Interviewer: The target is UPF0235 protein K426_06500, from Alphaproteobacteria.

Target sequence: MTVWSQNGGDLVLSIRLTPGATKEEIGGVWTDEKGAQWLGARVRAVPEKGKANAALIALLAKRLDWPRSAISLESGDTNRLKRLRIKGGGELLSFARLSAIIKEQVEAS

Starting minibinder sequence: QSLRDMLLGMSEAELDRLISSLQSGFRRAMSRVLREFRAKAETEGEEGEAAVRAVARRLRRFGRELQEALREMREYWRRLKQ

The two are predicted to dock like this:
């Protein structure tokens, strides 16, 4: 099981959020007791859940270069383990991967 | 399997068809994504319209990146065939 799944053209991310961090970042994979995998994310926002959720959405929008309004919390409003839906994100990821693969292979030659 | 191995096995006509197919696929995906955001914008007013514009700009950027990558791939293919 991976930290994301496609639902049509949308992407759903499983996130383990750490609020109140000194540095904002995305990275690391944590596996829970049931074997589900969660992508780590750290935000500076205080652990008040509305603020931390908003900061997470802003961080994802910046990293994906995608509008905030296209990213929504699907589950985990009051929980560090969250699922976020990224509208149109599945198709975006596919073409970004293709472009990166081509450039990497051409440059390695 | 690497890009080099795939391209070495391709004729110019096969490469042209692959590039065309990828460009068409991107255009279809872009149209689908924009249609979804435009439909949502009909009920969200100016905020919805702003999101459509932002998505369109970002999709155009990804399109430019894809076009550049495909151009580089064709040039690389030419070098492999020399």
């Amino acid at each position: 099981m991976t930290v994301w799944s496609q639902n049509g053209g949308d992407l759903v991310l499983s996130i383990r959020l750490t609020p109140g961090a000194t540095k904002e970042e995305i990275g690391g994979v944590w596996t829970d007791e049931k074997g589900a995998q969660w992508l780590g994310a750290r935000v500076r926002a205080v652990p008040e859940k509305g603020k931390a959720n908003a900061a997470l959405i802003a961080l994802l929008a910046k990293r994906l270069d995608w509008p905030r309004s296209a990213i929504s919390l699907e589950s985990g409003d009051t929980n560090r383990l969250k699922r976020l839906r990224i509208k149109g994100g599945g198709e975006l990821l596919s073409f970004a991967r293709l472009s990166a693969i081509i450039k990497e292979q051409v440059e390695a030659s | 399997q690497s890009l080099r191995d795939m391209l070495l096995g391709m004729s110019e006509a096969e490469l042209d068809r692959l590039i065309s197919s990828l460009q068409s696929g991107f255009r279809r995906a872009m149209s689908r994504v924009l249609r979804e955001f435009r439909a949502k914008a009909e009920t969200e007013g100016e905020e919805g319209e702003a999101a459509v514009r932002a998505v369109a700009r970002r999709l155009r950027r990804f399109g430019r990146e894809l076009q550049e990558a495909l151009r580089e791939m064709r040039e690389y293919w030419r070098r492999l065939k020399q």

Every structure and binding outcome here is computed, and none comes from a measurement. What does V33K do in the first round?

Designer: It is predicted to destabilize the complex severely. Val33, on the binder's second helix, rests against target Trp66, whereas with lysine the binder has no reliable placement. A long, charged side chain probably suits that aromatic surface poorly. The starting design remains the parent, the best design so far.

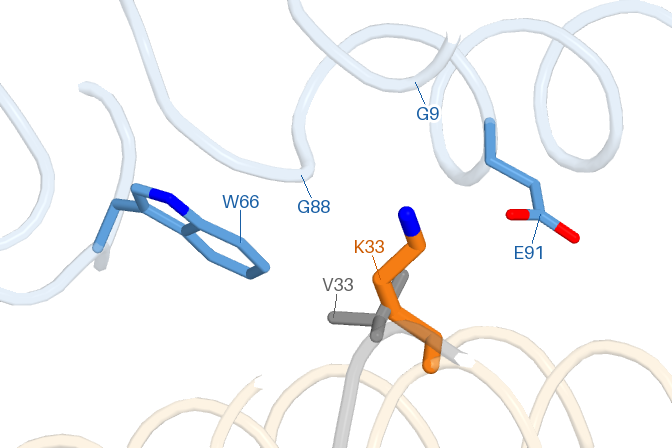
V33K is shown with target Gly9, Trp66, Gly88 and Glu91, with the old side chain gray, the new one orange and target residues blue. These views use one predicted model apiece and draw its polar contacts as dashes; the description keeps to bonds found in a majority of the models.

Interviewer: What about R4V, in the first helix?

Designer: It is inferior by the score and is dropped. Binder Arg4 only grazes target Gln105, yet the valine variant cannot be placed with confidence. So light a contact does not explain the loss.

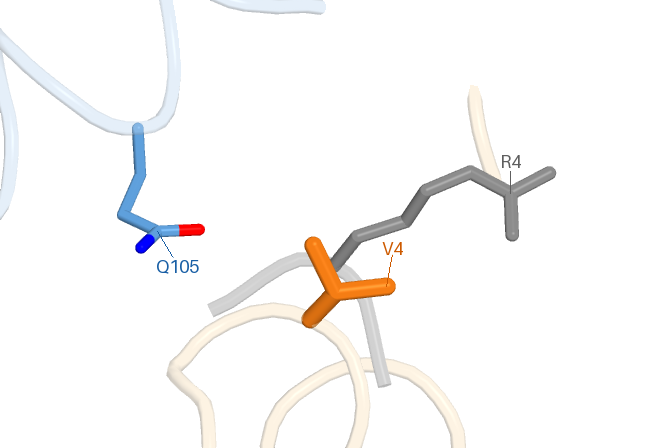
R4V is shown beside target Gln105.

Interviewer: How does S2Q/V33N fare?

Designer: It is far inferior by the score, so the parent stays. Binder Ser2, in a loop, just brushes target Gln105, while Val33 lies against target Trp66, and the variant's position on the target is uncertain. I suspect the polar asparagine, which lacks valine's methyl groups, but the two substitutions are not separated.

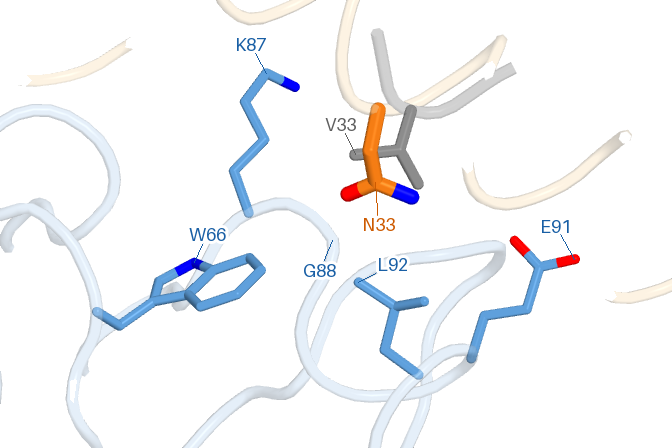
V33N is shown with target Trp66, Lys87, Gly88, Glu91 and Leu92.

Interviewer: And V33T/E72L?

Designer: This pair is predicted to stabilize the complex, and both substitutions enter the parent. Threonine has valine's compact, branched shape and keeps the contact with target Trp66 while adding a hydroxyl. On the third helix, Leu72 removes a negative charge but skims target Lys103 and Val106 just as the glutamate does. The contacts hardly change, so they do not reveal which substitution helps.

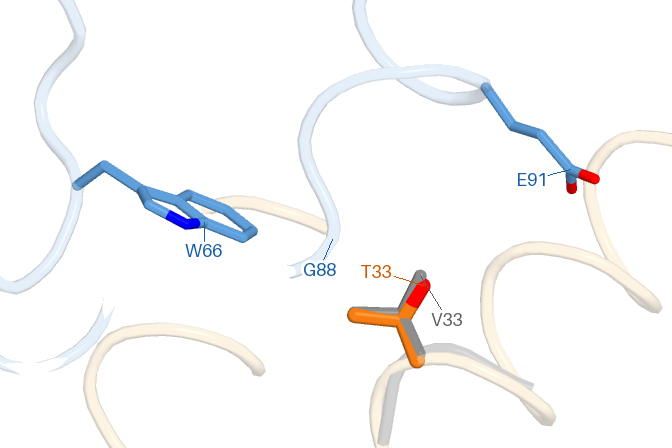
V33T is shown with target Trp66, Gly88 and Glu91.

Interviewer: What happens with F62I, on the third helix?

Designer: The score is essentially unchanged, and the parent keeps Phe62. Its ring lies against target Leu92 and Ala96, while isoleucine meets Leu92 and Phe95. One hydrophobic contact seems to be traded for a comparable one.

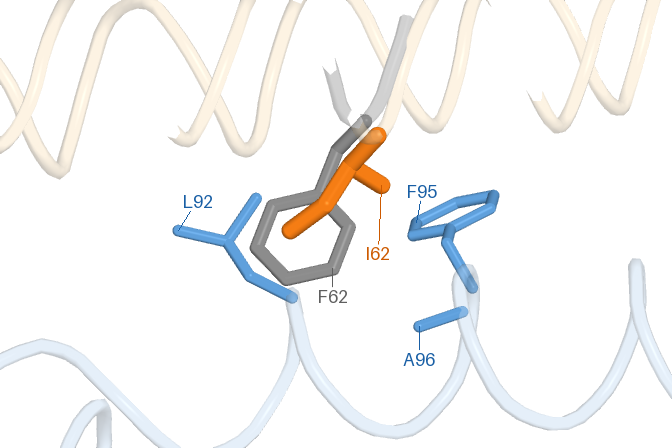
F62I is shown with target Leu92, Phe95 and Ala96.

Interviewer: The next round combines L3Y/A69S/M73L. How does it compare?

Designer: It is predicted to destabilize the complex and is set aside. In the parent, binder Leu3, Ala69 and Met73 all press on target Ile102. Tyr3 shifts to target Ile101 and stays against Gln105, but loses the backbone hydrogen bond to it. Ser69 keeps Ile102 while giving up target Ser99 and Lys103, and Leu73 only brushes Ile102 and Val106. Binder Leu59 also leaves target Leu92. Looser packing around Ile102 is a plausible cause, though no single substitution can be blamed.

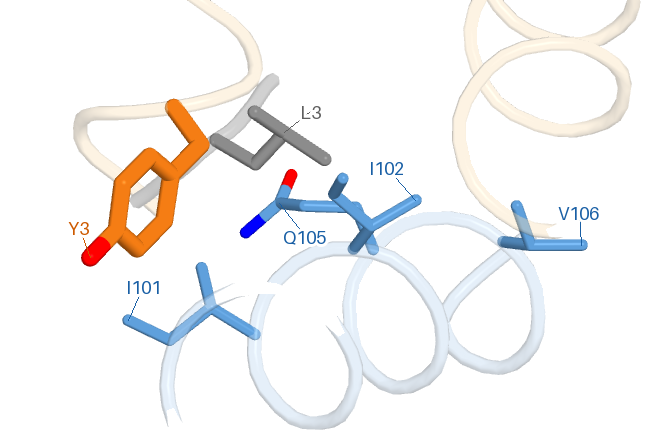
L3Y is shown with target Ile101, Ile102, Gln105 and Val106.

Interviewer: What does F62S do?

Designer: It is predicted to stabilize the complex greatly, and this variant becomes the parent. Where phenylalanine leans on target Leu92 and Ala96, serine scarcely reaches Leu92. Elsewhere, binder Ala29 gains target Phe95, binder Lys40 gains Lys87 and binder Arg58 gains Leu92. In exchange, binder Leu3, Thr33 and Leu59 lose their packing against Ile102, Trp66 and Leu92, respectively. My inference is that removing bulk near Leu59 lets the helices settle differently on the target.

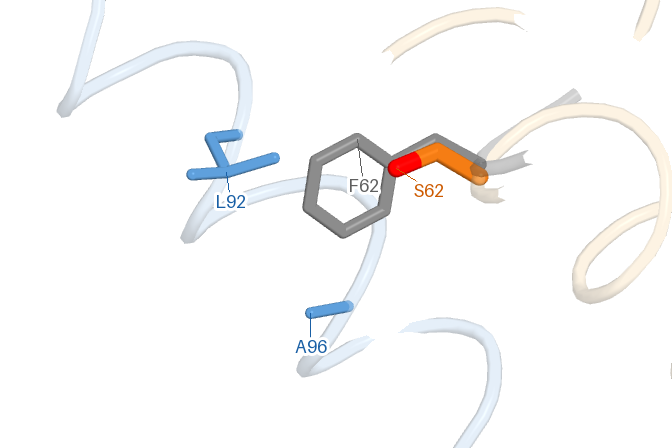
F62S is shown with target Leu92 and Ala96.

Interviewer: How about L22G/R32K/K40N, all on the second helix?

Designer: By the score it is far inferior, and none of it is kept. In the parent, Leu22 touches target Leu98, Arg32 forms a salt bridge with target Glu91, and Lys40 lies along target Lys87. The variant has no dependable bound arrangement. Glycine removes a hydrophobic side chain and tends to weaken helices, but any of the three substitutions could contribute.

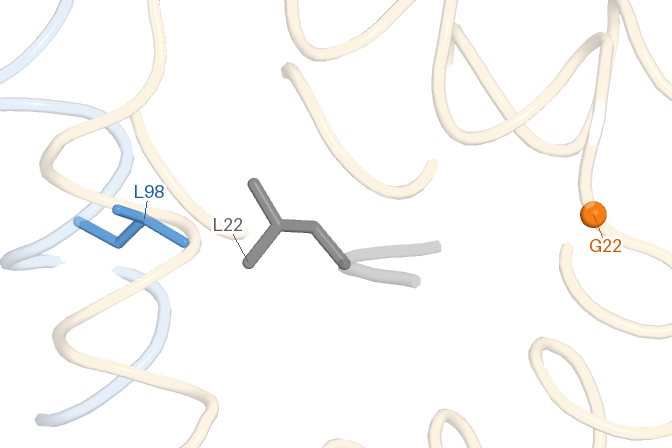
L22G is shown near target Leu98, with the variant overlaid on the parent's pose.

Interviewer: And A51E, on the third helix?

Designer: It is about level with the parent, which stays. Alanine and glutamate both sit against target Pro67, and glutamate adds a hydrogen bond to Ser69 in the same loop. That bond may only repay the cost of drawing a charged group partly out of water.

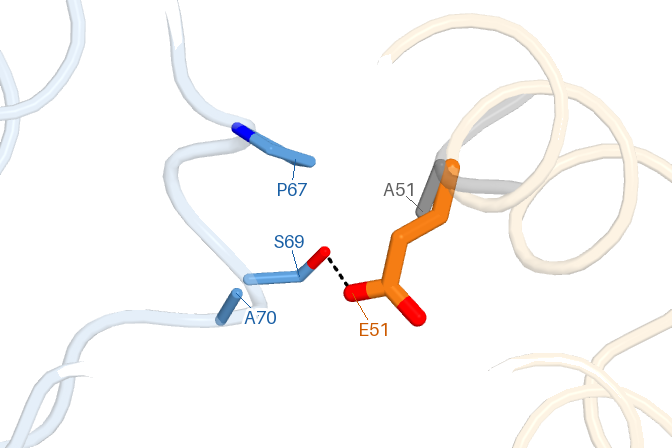
A51E is shown with target Pro67, Ser69 and Ala70.

Interviewer: What comes of A51E/S62I?

Designer: The pair is predicted to destabilize the complex strongly and is not carried forward. Glu51 again meets target Pro67 and Ser69, and Ile62 sits more firmly on target Leu92 than serine does. Binder Leu3 regains target Ile102, but the contacts that binder Ala29, Lys40 and Arg58 gain with Ser62 disappear. Since A51E alone is neutral, isoleucine is the likely cause, perhaps because it restores bulk beside Leu59.

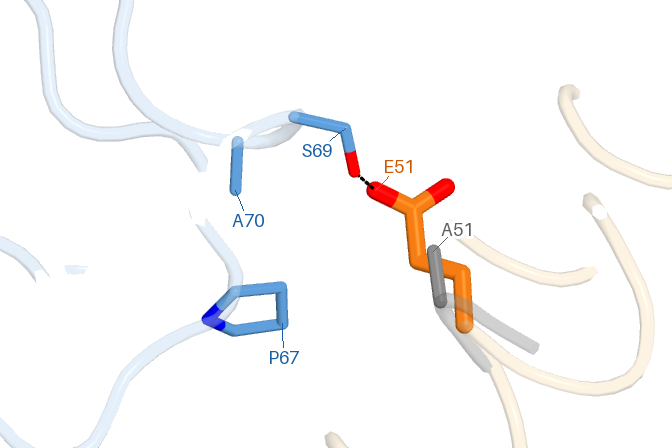
A51E is shown beside target Pro67, Ser69 and Ala70.

Interviewer: Where does T33V/E65R/L66F land?

Designer: It is inferior by the score, so the parent holds. Val33 packs against target Trp66, Gly88 and Glu91, which threonine only skims. Arg65 grazes target Ser99, as glutamate does, and also Lys103, while Phe66 keeps leucine's partners, target Phe95 and Leu98. Binder Glu36 gains a salt bridge with target Lys87, and Leu3 regains Ile102. However, Leu3 loses its hydrogen bond to target Gln105, and binder Leu22 and Ala69 part from Leu98 and Lys103. The larger ring may nudge the target helix away, but its effect is not isolated.

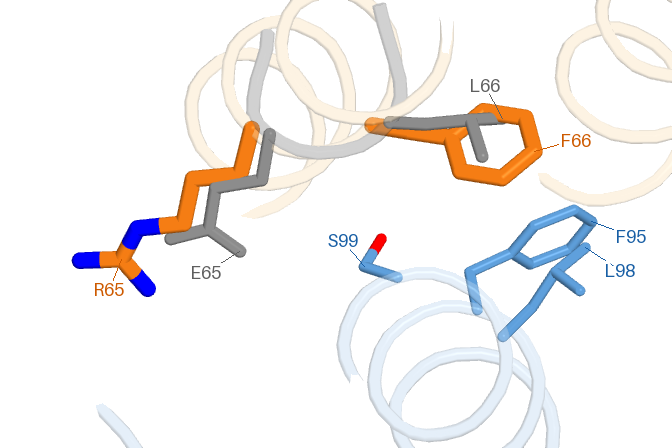
L66F and E65R are shown with target Phe95, Leu98 and Ser99.

Interviewer: What is the effect of L59W, on the third helix?

Designer: It is predicted to destabilize the complex and is discarded. Leu59 contacts target Trp66, and tryptophan extends that to Glu91 and Leu92. Although binder Leu3 recovers Ile102, binder Ala29, Lys40 and Leu66 lose target Phe95, Lys87 and Leu98, respectively. The big indole appears to make its own contacts at the expense of others.

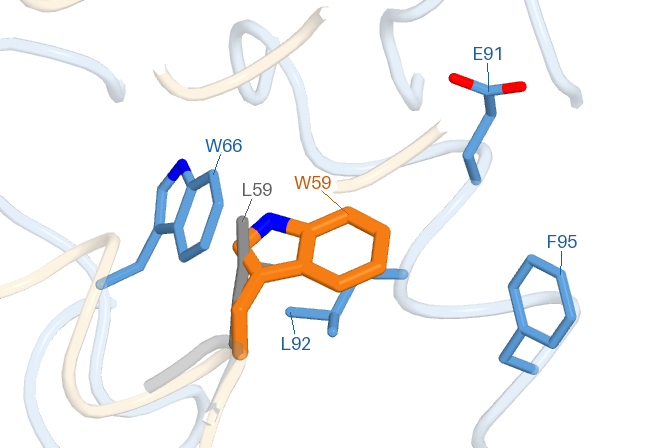
L59W is shown with target Trp66, Glu91, Leu92 and Phe95.

Interviewer: And A51E/L59A/S62I?

Designer: This variant is superior by the score and becomes the parent. Ala59 gives up leucine's contact with target Trp66 and only brushes Leu92. Ile62 now lies against target Leu92, Phe95 and Ala96, well beyond serine's reach. Glu51 keeps target Pro67 and hydrogen bonds to Ser69 and the backbone of Ala70. Binder Leu3, Phe26 and Thr33 gain target Ile102, Leu92 and Gly88, respectively, while Arg58 loses Leu92 and Leu66 loses Leu98.

Only L59A separates this design from the far inferior A51E/S62I, so it makes the difference in this background. Positions 59 and 62 are about a helical turn apart, and I infer that shrinking one makes room for a hydrophobic side chain at the other.

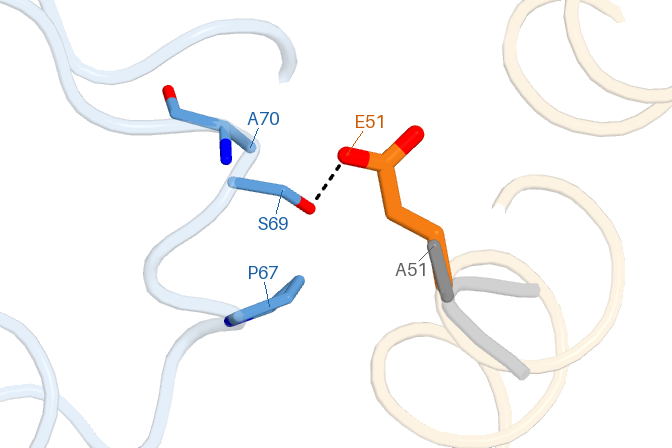
A51E is shown near target Pro67, Ser69 and Ala70.

Interviewer: How does the round with A29Y/F37D/R58W go?

Designer: It is predicted to destabilize the complex sharply, leaving the parent in place. Binder Ala29 fits against target Glu91 and Phe95, and Phe37 covers target Trp66, Ala70, Lys87 and Gly88. Binder Arg58 lies along target Asp65 and Trp66 and hydrogen bonds to the backbone of Leu64 and Asp65. The variant yields no trustworthy pose. Crowding at 29, a charge replacing the ring at 37 and lost hydrogen bonds at 58 are all possible reasons.

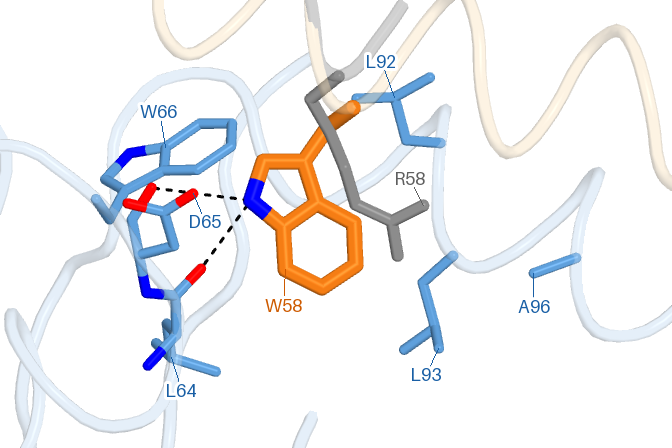
R58W is shown with target Leu64, Asp65, Trp66, Leu92, Leu93 and Ala96.

Interviewer: What about G25F/A69V/L70M?

Designer: The score hardly moves, and the parent is retained. Each new residue keeps its predecessor's target partners: Phe25 grazes Phe95, Val69 rests on Ser99 and Ile102, and Met70 brushes Ile102. Binder Leu3, Leu22 and Ala29 lose their packing against Ile102, Leu98 and Phe95, and the contacts do not explain why that costs so little.

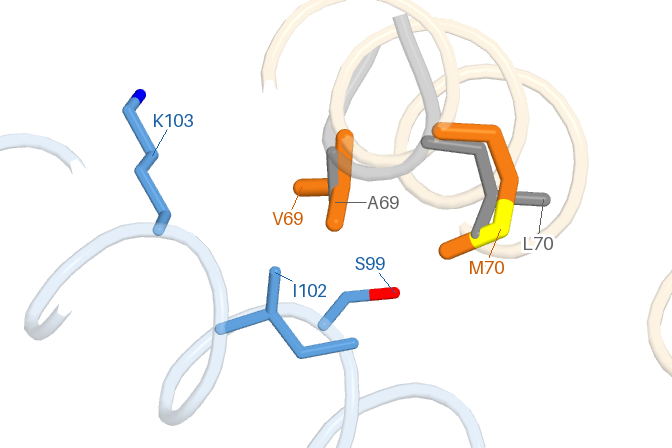
A69V and L70M are shown with target Ser99, Ile102 and Lys103.

Interviewer: And L8I/R58S?

Designer: Predicted stability is about the same, so neither is adopted. Binder position 8, in the first helix, has no persistent target contact with either residue. Ser58 still touches target Asp65 and Trp66 and bonds to the Asp65 backbone, though arginine's bond to Leu64 goes, as does binder Leu66's backbone bond to target Ser99. Arginine's length and charge seem dispensable here.

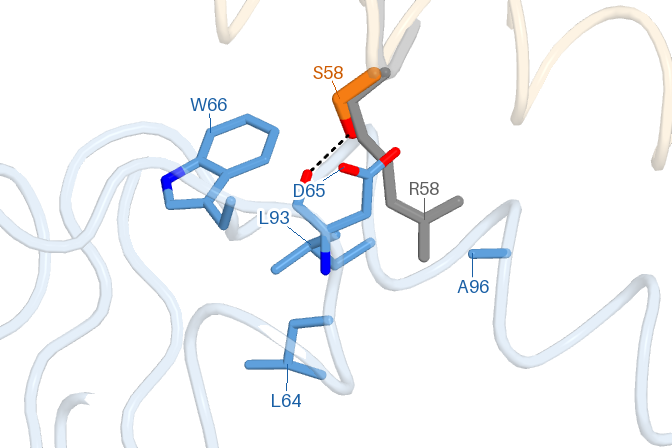
R58S is shown with target Leu64, Asp65, Trp66, Leu93 and Ala96.

Interviewer: Which design is best overall?

Designer: The one carrying V33T/A51E/L59A/F62I/E72L relative to the start. It is far superior to the starting design by the score, and its interface is predicted with confidence.

Its sequence is: QSLRDMLLGMSEAELDRLISSLQSGFRRAMSRTLREFRAKAETEGEEGEAEVRAVARRARRIGRELQEALRLMREYWRRLKQ

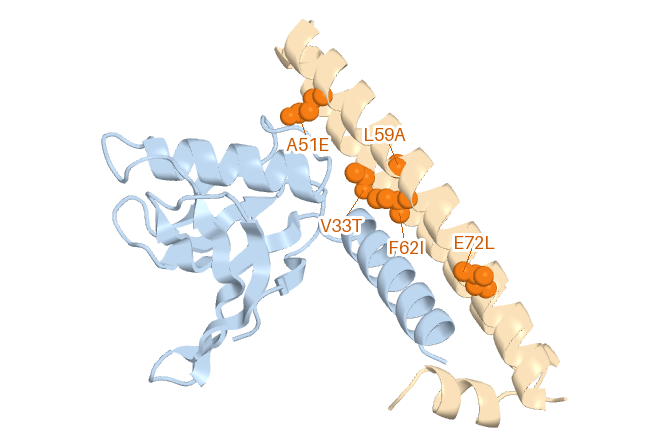
The whole final complex is shown with the target pale blue, the binder pale orange and side chains that differ from the start as orange spheres.

Interviewer: What does this target want from a binder?

Designer: The predictions favor hydrophobic cover along the target's helical surface. Binder Phe26, Ala29, Ile62 and Leu66 gather around target Phe95, with Phe26 and Ile62 also reaching Leu92. Binder Leu22 meets target Leu98, binder Leu3, Ala69 and Met73 surround Ile102, and binder Tyr76 covers Val106.

At the target's loops, they favor aromatic Phe37 and nonpolar Val55 against target Trp66, with a compact, branched residue such as threonine at binder position 33. Polar partners complete the modelled interface: binder Arg32 pairs with Glu91, Arg61 with Asp65 and Glu51 with Ser69, although that last bond alone brings no gain.

Binder positions 59 and 62 are best chosen together, with alanine and isoleucine ranking highest and leucine and serine next. The predictions disfavor bulk at both, tryptophan at 59, lysine at 33 and valine at 4. On the less direct evidence of combined substitutions, they also argue against asparagine at 33 and against stripping the hydrophobic side chains from 22 or 37.